Q: The target is a PIN domain-containing protein from Bacteroidota: MAFKVFCDANFLLDLTLKRAAFSDVSIVMQAAINRDIEACTTPAILHIASYFLAKAHNSATAKAIIRALLNDVTIIDCSHATAVVAVNSAITDVEDALQYYSALAHNVDYFISGDAGLKKVALPQLPVLTAKALLPLLP

The starting design is a 65-residue minibinder: MSRKEKFEELLKKVSDEFLKALKKFIKENEENGPNRENFDKFLEENEDKLTDDDVRVLFLYYIFL

Backbone model:
Amino acid sequence: MAFKVFCDANFLLDLTLKRAAFSDVSIVMQAAINRDIEACTTPAILHIASYFLAKAHNSATAKAIIRALLNDVTIIDCSHATAVVAVNSAITDVEDALQYYSALAHNVDYFISGDAGLKKVALPQLPVLTAKALLPLLP
Amino acid sequence: MSRKEKFEELLKKVSDEFLKALKKFIKENEENGPNRENFDKFLEENEDKLTDDDVRVLFLYYIFL
């Protein structure tokens, strides 16, 4: 019963910078480290996370943290066809649309985000949950 | 598997040289845990090429332990 989750930039930053949701995201991340679930993200999310990590630390540390994350978080791509579907969807924010539809195309089971707007427009086959809401579903 | 058990499993995959440096770093930070400045300094001092296993273990210590 291993399922696949998508980690947005806030998930990664809450984890790596120990921000407010750290306790919840750390439990989810431990499950991925143990291989009880699969975790993924996109190059665009890593780009965003690396920017904030470099500002908080420095470029070398940001790179090392990203290297560490990639042991346990895989990268999914966004095809041209997926991008076209995403920008024609009901999701107004283009960044959100691209991540959501990339996750959908890669058979992700849960999209981890605290974005209430995204949750409201999410499709039934890819629900949007906070890390806290995901905790009871972990194996 | 607990965080500690997983961490100890992964420690077996790091180089002996890095393990020595890491054990010293852990001892130096045992009372208060590592902070951003200590973590950044450790990375700077170990400018030699770190393997992917080395960085994974360091990250797990810094974030989880």

Where do they meet?

A: The site is mostly helical. It includes the target's Leu15, Thr16 and Phe22, a stretch from Ser26 to Asn34 and another from Ala56 to Asp72, with Lys18, Arg35 and Asn58 in loops. The binder reaches it mainly through helices 1, 3 and 4. All structures and binding outcomes here are computed predictions, not laboratory measurements.

Q: Call the best design so far the template. What happens when the binder takes F39N and I63V together?

A: This mutant is expected to be a much weaker binder. In the template, Phe39 rests on the target's Thr61 and Ile65, and Ile63 on its Leu15, Thr16 and Phe22. The mutant has no reliable pose. Lost hydrophobic surface may be why, but neither substitution can be singled out.

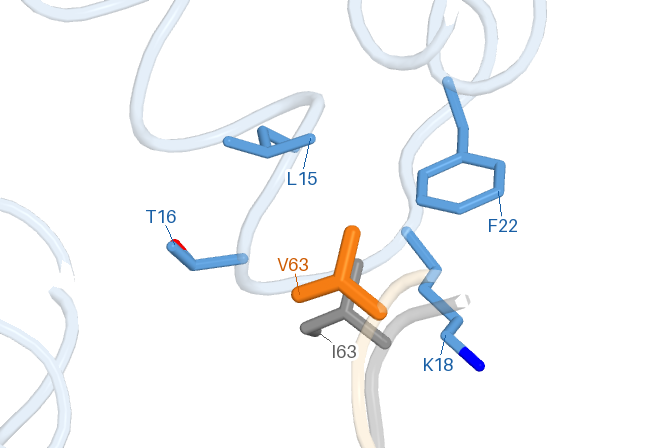
I63V by the target's Leu15, Thr16, Lys18 and Phe22, with the old side chain gray, the new one orange and target residues blue. Here and below, any dashes link polar atoms that lie close in one sampled model; the text follows the consensus of the predictions, so the two can differ.

Q: What does D40N do?

A: It is expected to weaken binding. Asp40, in helix 3, both hydrogen-bonds to and packs against the target's His57 and Thr61. Asparagine keeps the bonds but loses the packing, and a neutral amide may be a poorer partner than a carboxylate.

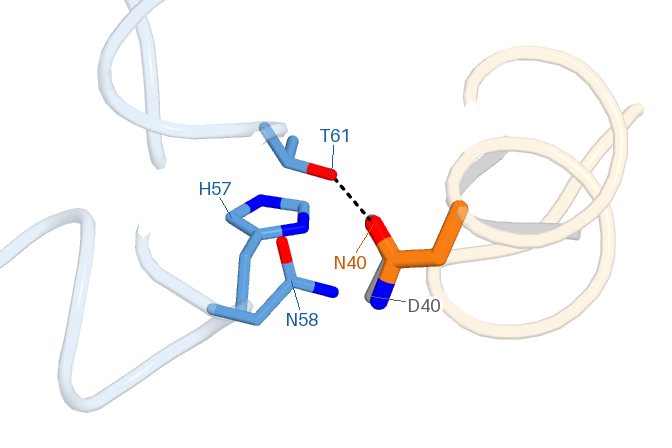
D40N by the target's His57, Asn58 and Thr61.

Q: And D40M?

A: A much weaker binder is expected, with no dependable placement on the target. Methionine is longer and cannot reproduce aspartate's hydrogen bonds, which probably matters here.

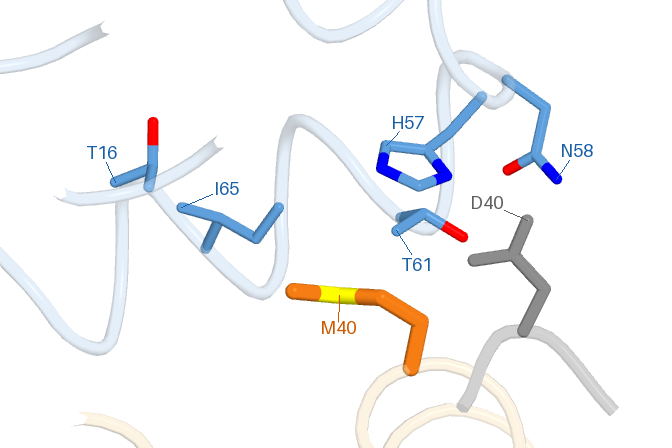
D40M among the target's Thr16, His57, Asn58, Thr61 and Ile65.

Q: How does R36L fare?

A: Predicted binding is far weaker. Arg36, also in helix 3, hydrogen-bonds to the backbone of the target's Ala56 and lies against Ala56 and His57. Leucine's side chain cannot donate that bond, a plausible reason why no convincing pose emerges.

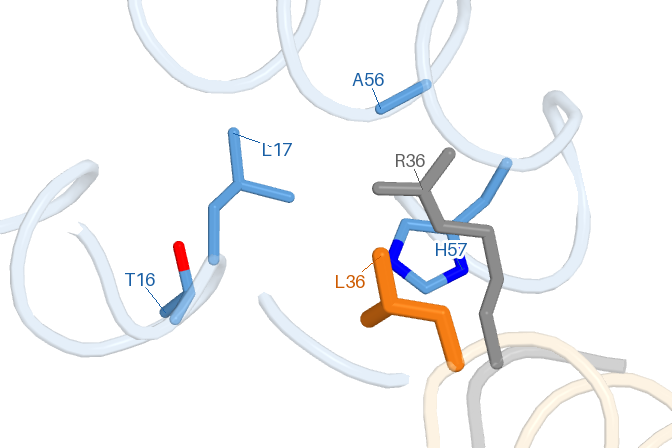
R36L near the target's Thr16, Leu17, Ala56 and His57.

Q: What about Y62W, in helix 4?

A: The mutant is expected to bind more weakly. Tryptophan preserves Tyr62's backbone hydrogen bond to the target's Lys18 but gives up its contact with His57. The larger ring seems to fit less well.

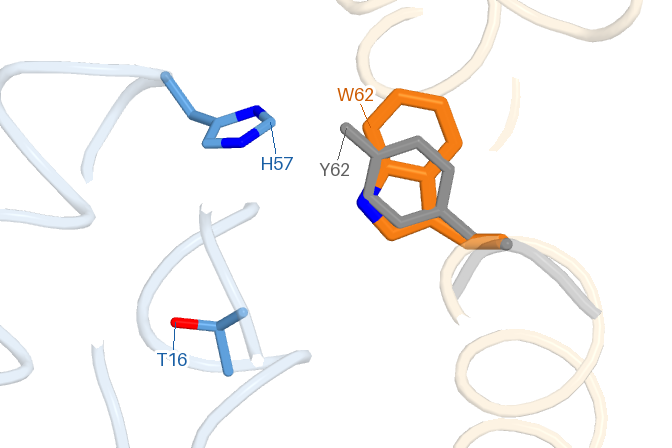
Y62W beside the target's Thr16 and His57.

Q: What comes of D40Y?

A: It is expected to be a far weaker binder, and its pose is uncertain. A bulky ring presumably cannot meet the target's His57 and Thr61 as the short aspartate does.

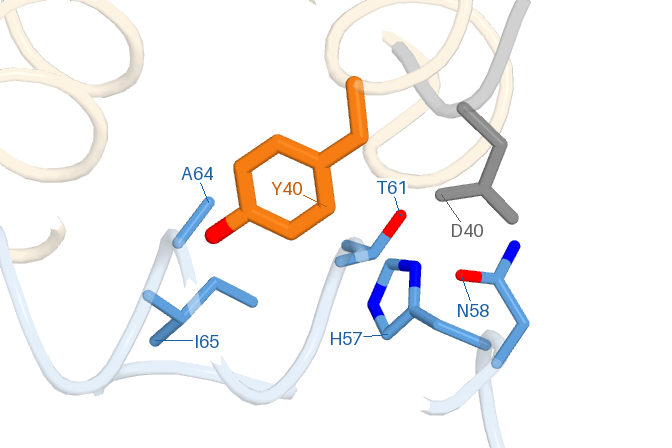
D40Y laid onto the template's pose, near the target's His57, Asn58, Thr61, Ala64 and Ile65.

Q: What about L43V with L58V?

A: The pair is expected to make a stronger binder and becomes the template. Leu43 touches the target's Thr61 and Ala64, whereas Val43 touches only Ala64. Binder position 58 has no lasting target contact either way. Elsewhere, the binder's Asp52 gains a backbone hydrogen bond to the target's Asn71, and its Phe64 trades the target's Met29 for Phe22. The binder may settle differently, though neither substitution can take the credit alone.

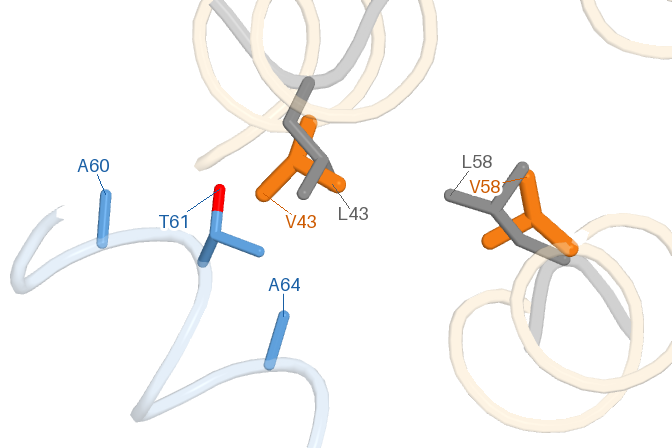
L43V and L58V, with the target's Ala60, Thr61 and Ala64.

Q: How does R36F compare with that template?

A: Much weaker binding is expected. Phenylalanine lies against the target's Leu17 and His57 but loses the hydrogen bond to Ala56, and the binder's Tyr62 leaves His57. As with leucine, a nonpolar side chain appears unable to replace the polar contact.

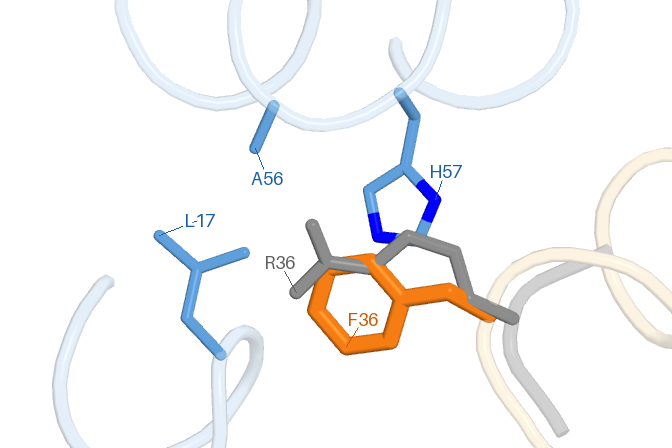
R36F by the target's Leu17, Ala56 and His57.

Q: And R56N?

A: This one is expected to be a weaker binder. The binder's Arg56, in helix 4, forms a salt bridge with the target's Asp72, while sitting near the like-charged Arg35. Asparagine still touches the target's Asn71 but removes both charge interactions. The salt bridge apparently outweighs the repulsion.

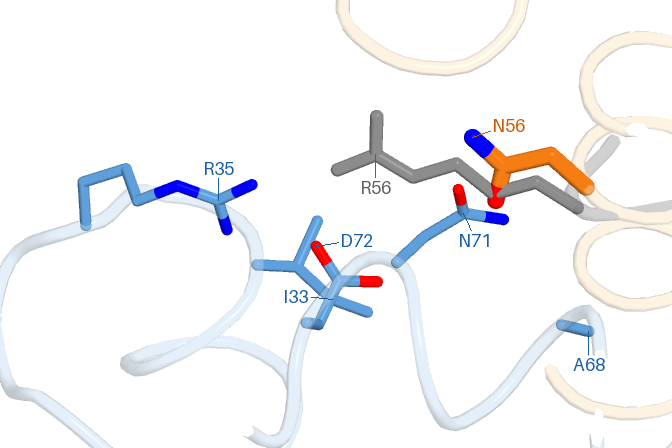
R56N among the target's Ile33, Arg35, Ala68, Asn71 and Asp72.

Q: What does I63G do?

A: Binding is predicted to be much weaker, with no trustworthy pose. In this template, Ile63's steady contact is a backbone hydrogen bond to the target's Lys18. Glycine could make that too, so the contacts alone do not explain the result. Its flexibility may loosen the end of helix 4.

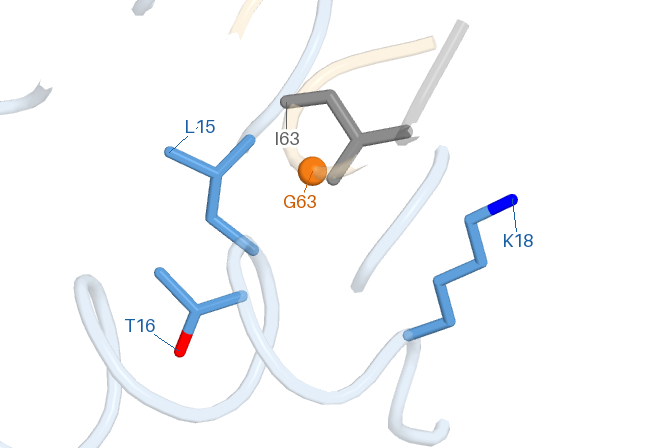
I63G laid onto the template's pose, near the target's Leu15, Thr16 and Lys18.

Q: What about V55A?

A: A stronger binder is expected, and the substitution is carried forward. Val55 lies against the target's Arg67 and Ala68, and alanine keeps only Ala68. The binder's Phe39 gains the target's His57, while its Val43 and Thr51 lose contacts with the target's Ala64 and Arg67, respectively. The contacts give no clear explanation, but alanine favors helices and may allow a closer approach.

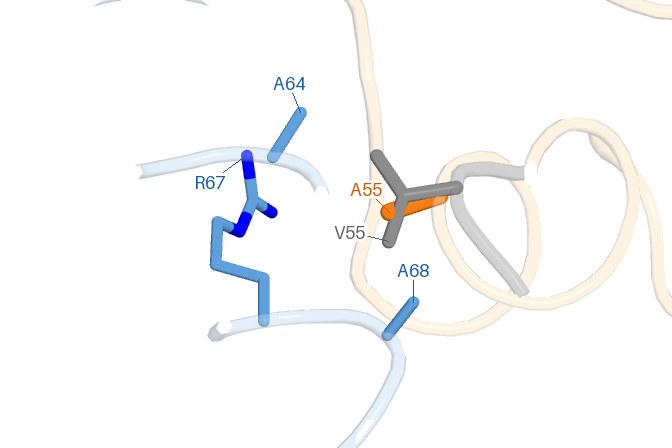
V55A facing the target's Ala64, Arg67 and Ala68.

Q: How does Y62H turn out?

A: The prediction is a far weaker binder. Histidine only grazes the target's Lys18 and, like tryptophan, loses tyrosine's contact with His57. That pairing seems to depend on tyrosine's particular size and shape.

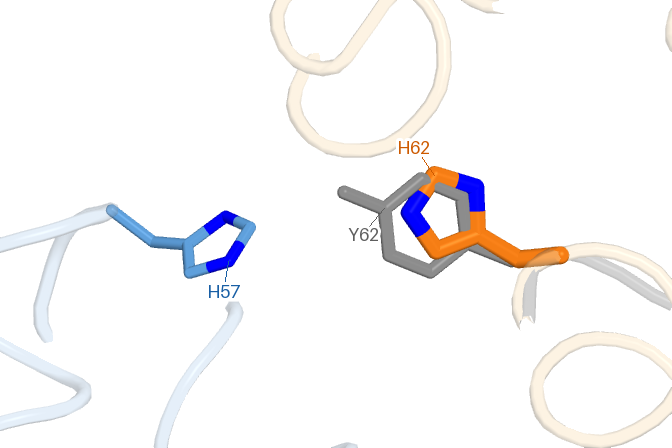
Y62H beside the target's His57.

Q: And F59L?

A: It is expected to bind more weakly. Phe59, in helix 4, spans the target's Thr16, Ile65, Ala68 and Leu69. Leucine no longer reaches Thr16, suggesting that this largely hydrophobic patch needs the ring's breadth.

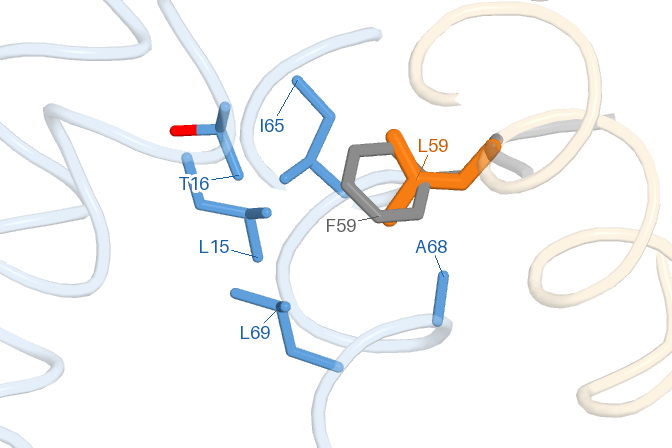
F59L among the target's Leu15, Thr16, Ile65, Ala68 and Leu69.

Q: What happens with R36Q?

A: Weaker binding is expected. Glutamine keeps the hydrogen bond to the target's Ala56 backbone and the contact with His57, but no longer packs against Ala56. Retaining the bond may be why it costs less than leucine or phenylalanine did in their templates.

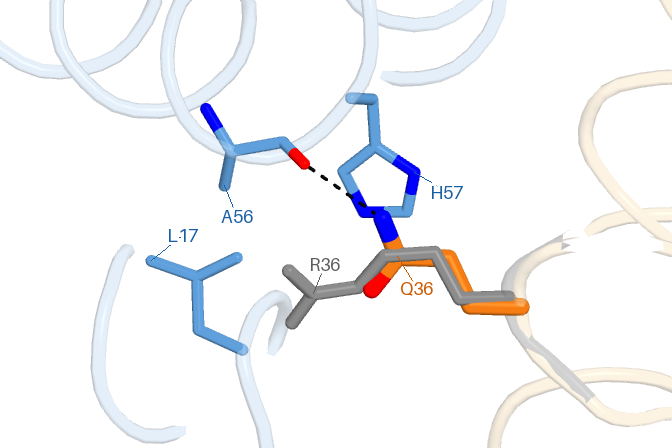
R36Q by the target's Leu17, Ala56 and His57.

Q: What about F39L?

A: This mutant is expected to be a weaker binder. Phe39 covers the target's His57, Thr61 and Ile65, while leucine reaches only Thr61. The binder's Arg36 also loses its hydrogen bond to the target's Ala56, and its Tyr62 leaves His57, so the ring may support neighboring contacts.

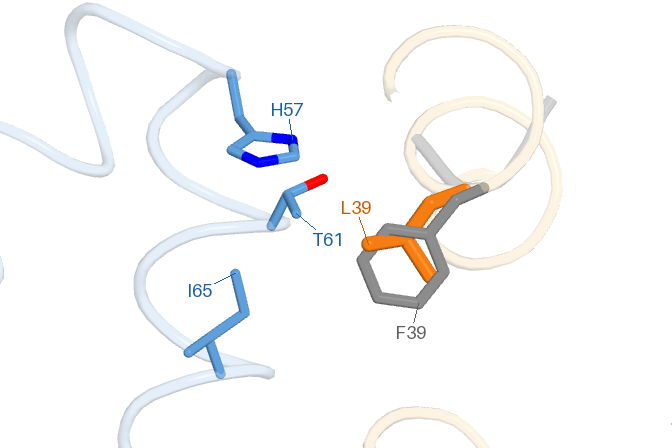
F39L against the target's His57, Thr61 and Ile65.

Q: And E47I together with L50R?

A: They are expected to give a much weaker binder. Glu47 just brushes the target's Ala60, and Ile47 finds no stable contact. Arg50 keeps Leu50's backbone hydrogen bond to the target's Arg67 but may bring like charges together. The binder's Phe39 and Phe59 also lose some packing. The substitutions' effects cannot be separated.

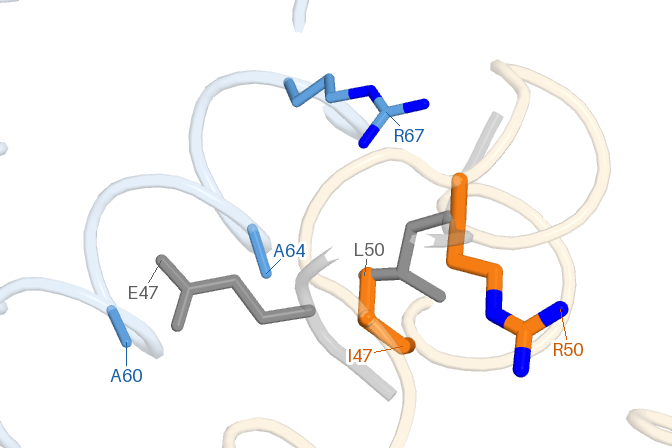
L50R and E47I, with the target's Ala60, Ala64 and Arg67.

Q: What does K6I do, in helix 1?

A: It is expected to yield a stronger binder and enters the template. Lys6 touches the target's Ile33, and isoleucine touches both Ile33 and Asn34. The binder's Phe64 joins it on Ile33, though the binder's Ile63 loses its backbone bond to the target's Lys18. A branched hydrophobic side chain probably covers Ile33 better than flexible, charged lysine.

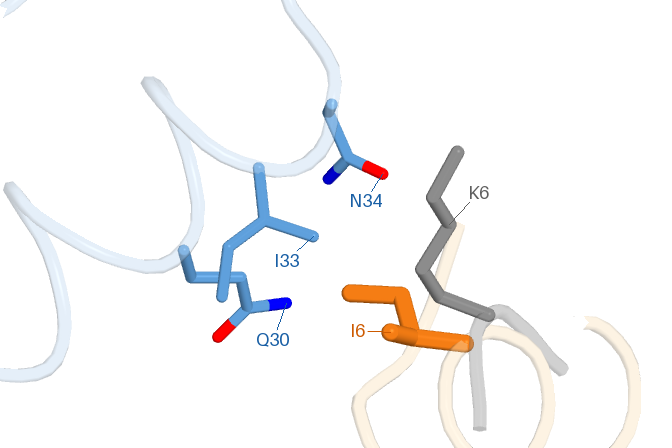
K6I by the target's Gln30, Ile33 and Asn34.

Q: How about R3E?

A: Far weaker binding is expected. Arg3, in helix 1, hydrogen-bonds to the target's Ser26 and Gln30. Glutamate holds Gln30 but loses Ser26, and the binder's Met1 and Leu60 lose the target's Gln30 and Ile33, respectively. Arginine's reach and hydrogen-bond donors likely help position this helix.

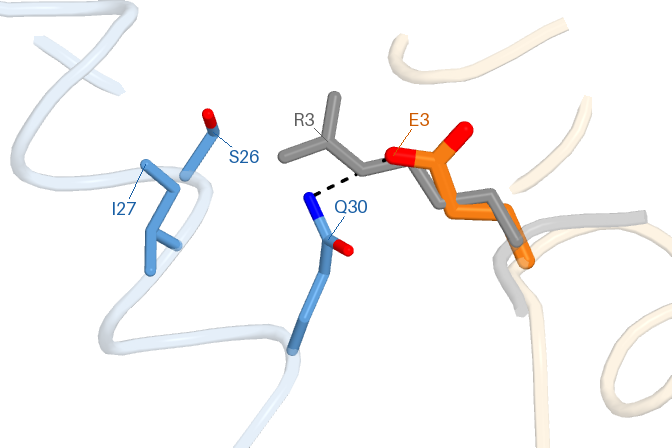
R3E near the target's Ser26, Ile27 and Gln30.

Q: And D52S?

A: It is expected to bind about as well as the template, which stays unchanged. Serine loses Asp52's salt bridge with the target's Arg67, keeps the backbone bond to Asn71 and adds a side-chain hydrogen bond there. The exchange may roughly balance.

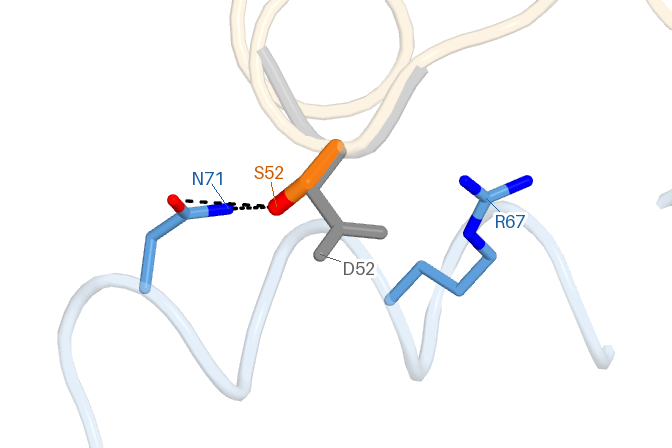
D52S beside the target's Arg67 and Asn71.

Q: Which design comes out best overall?

A: The one carrying K6I, L43V, V55A and L58V. It is expected to be a much stronger binder than the start, and its interface is predicted with confidence.

Its sequence is: MSRKEIFEELLKKVSDEFLKALKKFIKENEENGPNRENFDKFVEENEDKLTDDDARVVFLYYIFL

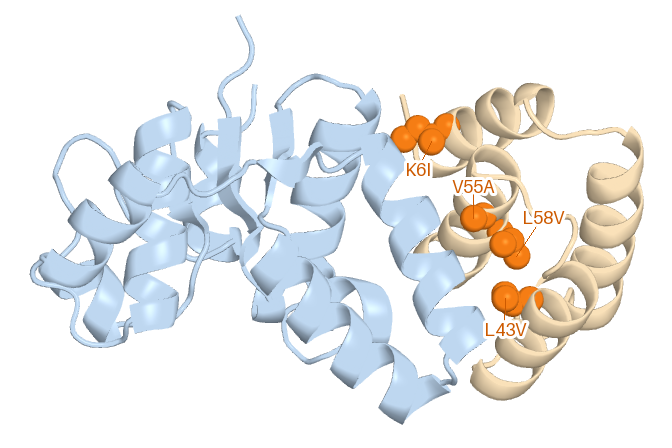
The final complex, with the target pale blue, the binder pale orange and side chains that differ from the start as orange spheres.

Q: What does this target want from a binder?

A: Around the target's His57 and Thr61, the predictions favor the binder's Arg36 reaching the Ala56 backbone, a short acidic Asp40, and the rings of Phe39 and Tyr62. They favor the binder's broad Phe59 over the target's Thr16, Ile65, Ala68 and Leu69, and its positive Arg56 opposite Asp72. Along the target's Ser26 to Asn34, they favor the binder's hydrogen-bonding Arg3 and hydrophobic Ile6.

Smaller side chains are favored at binder position 55, and at 43 and 58 as a pair, while 52 accepts aspartate or serine. The predictions argue against nonpolar or aromatic residues at 36 and 40, leucine at 39 or 59, other rings at 62, glycine at 63, and removing or reversing the charges at 3 and 56.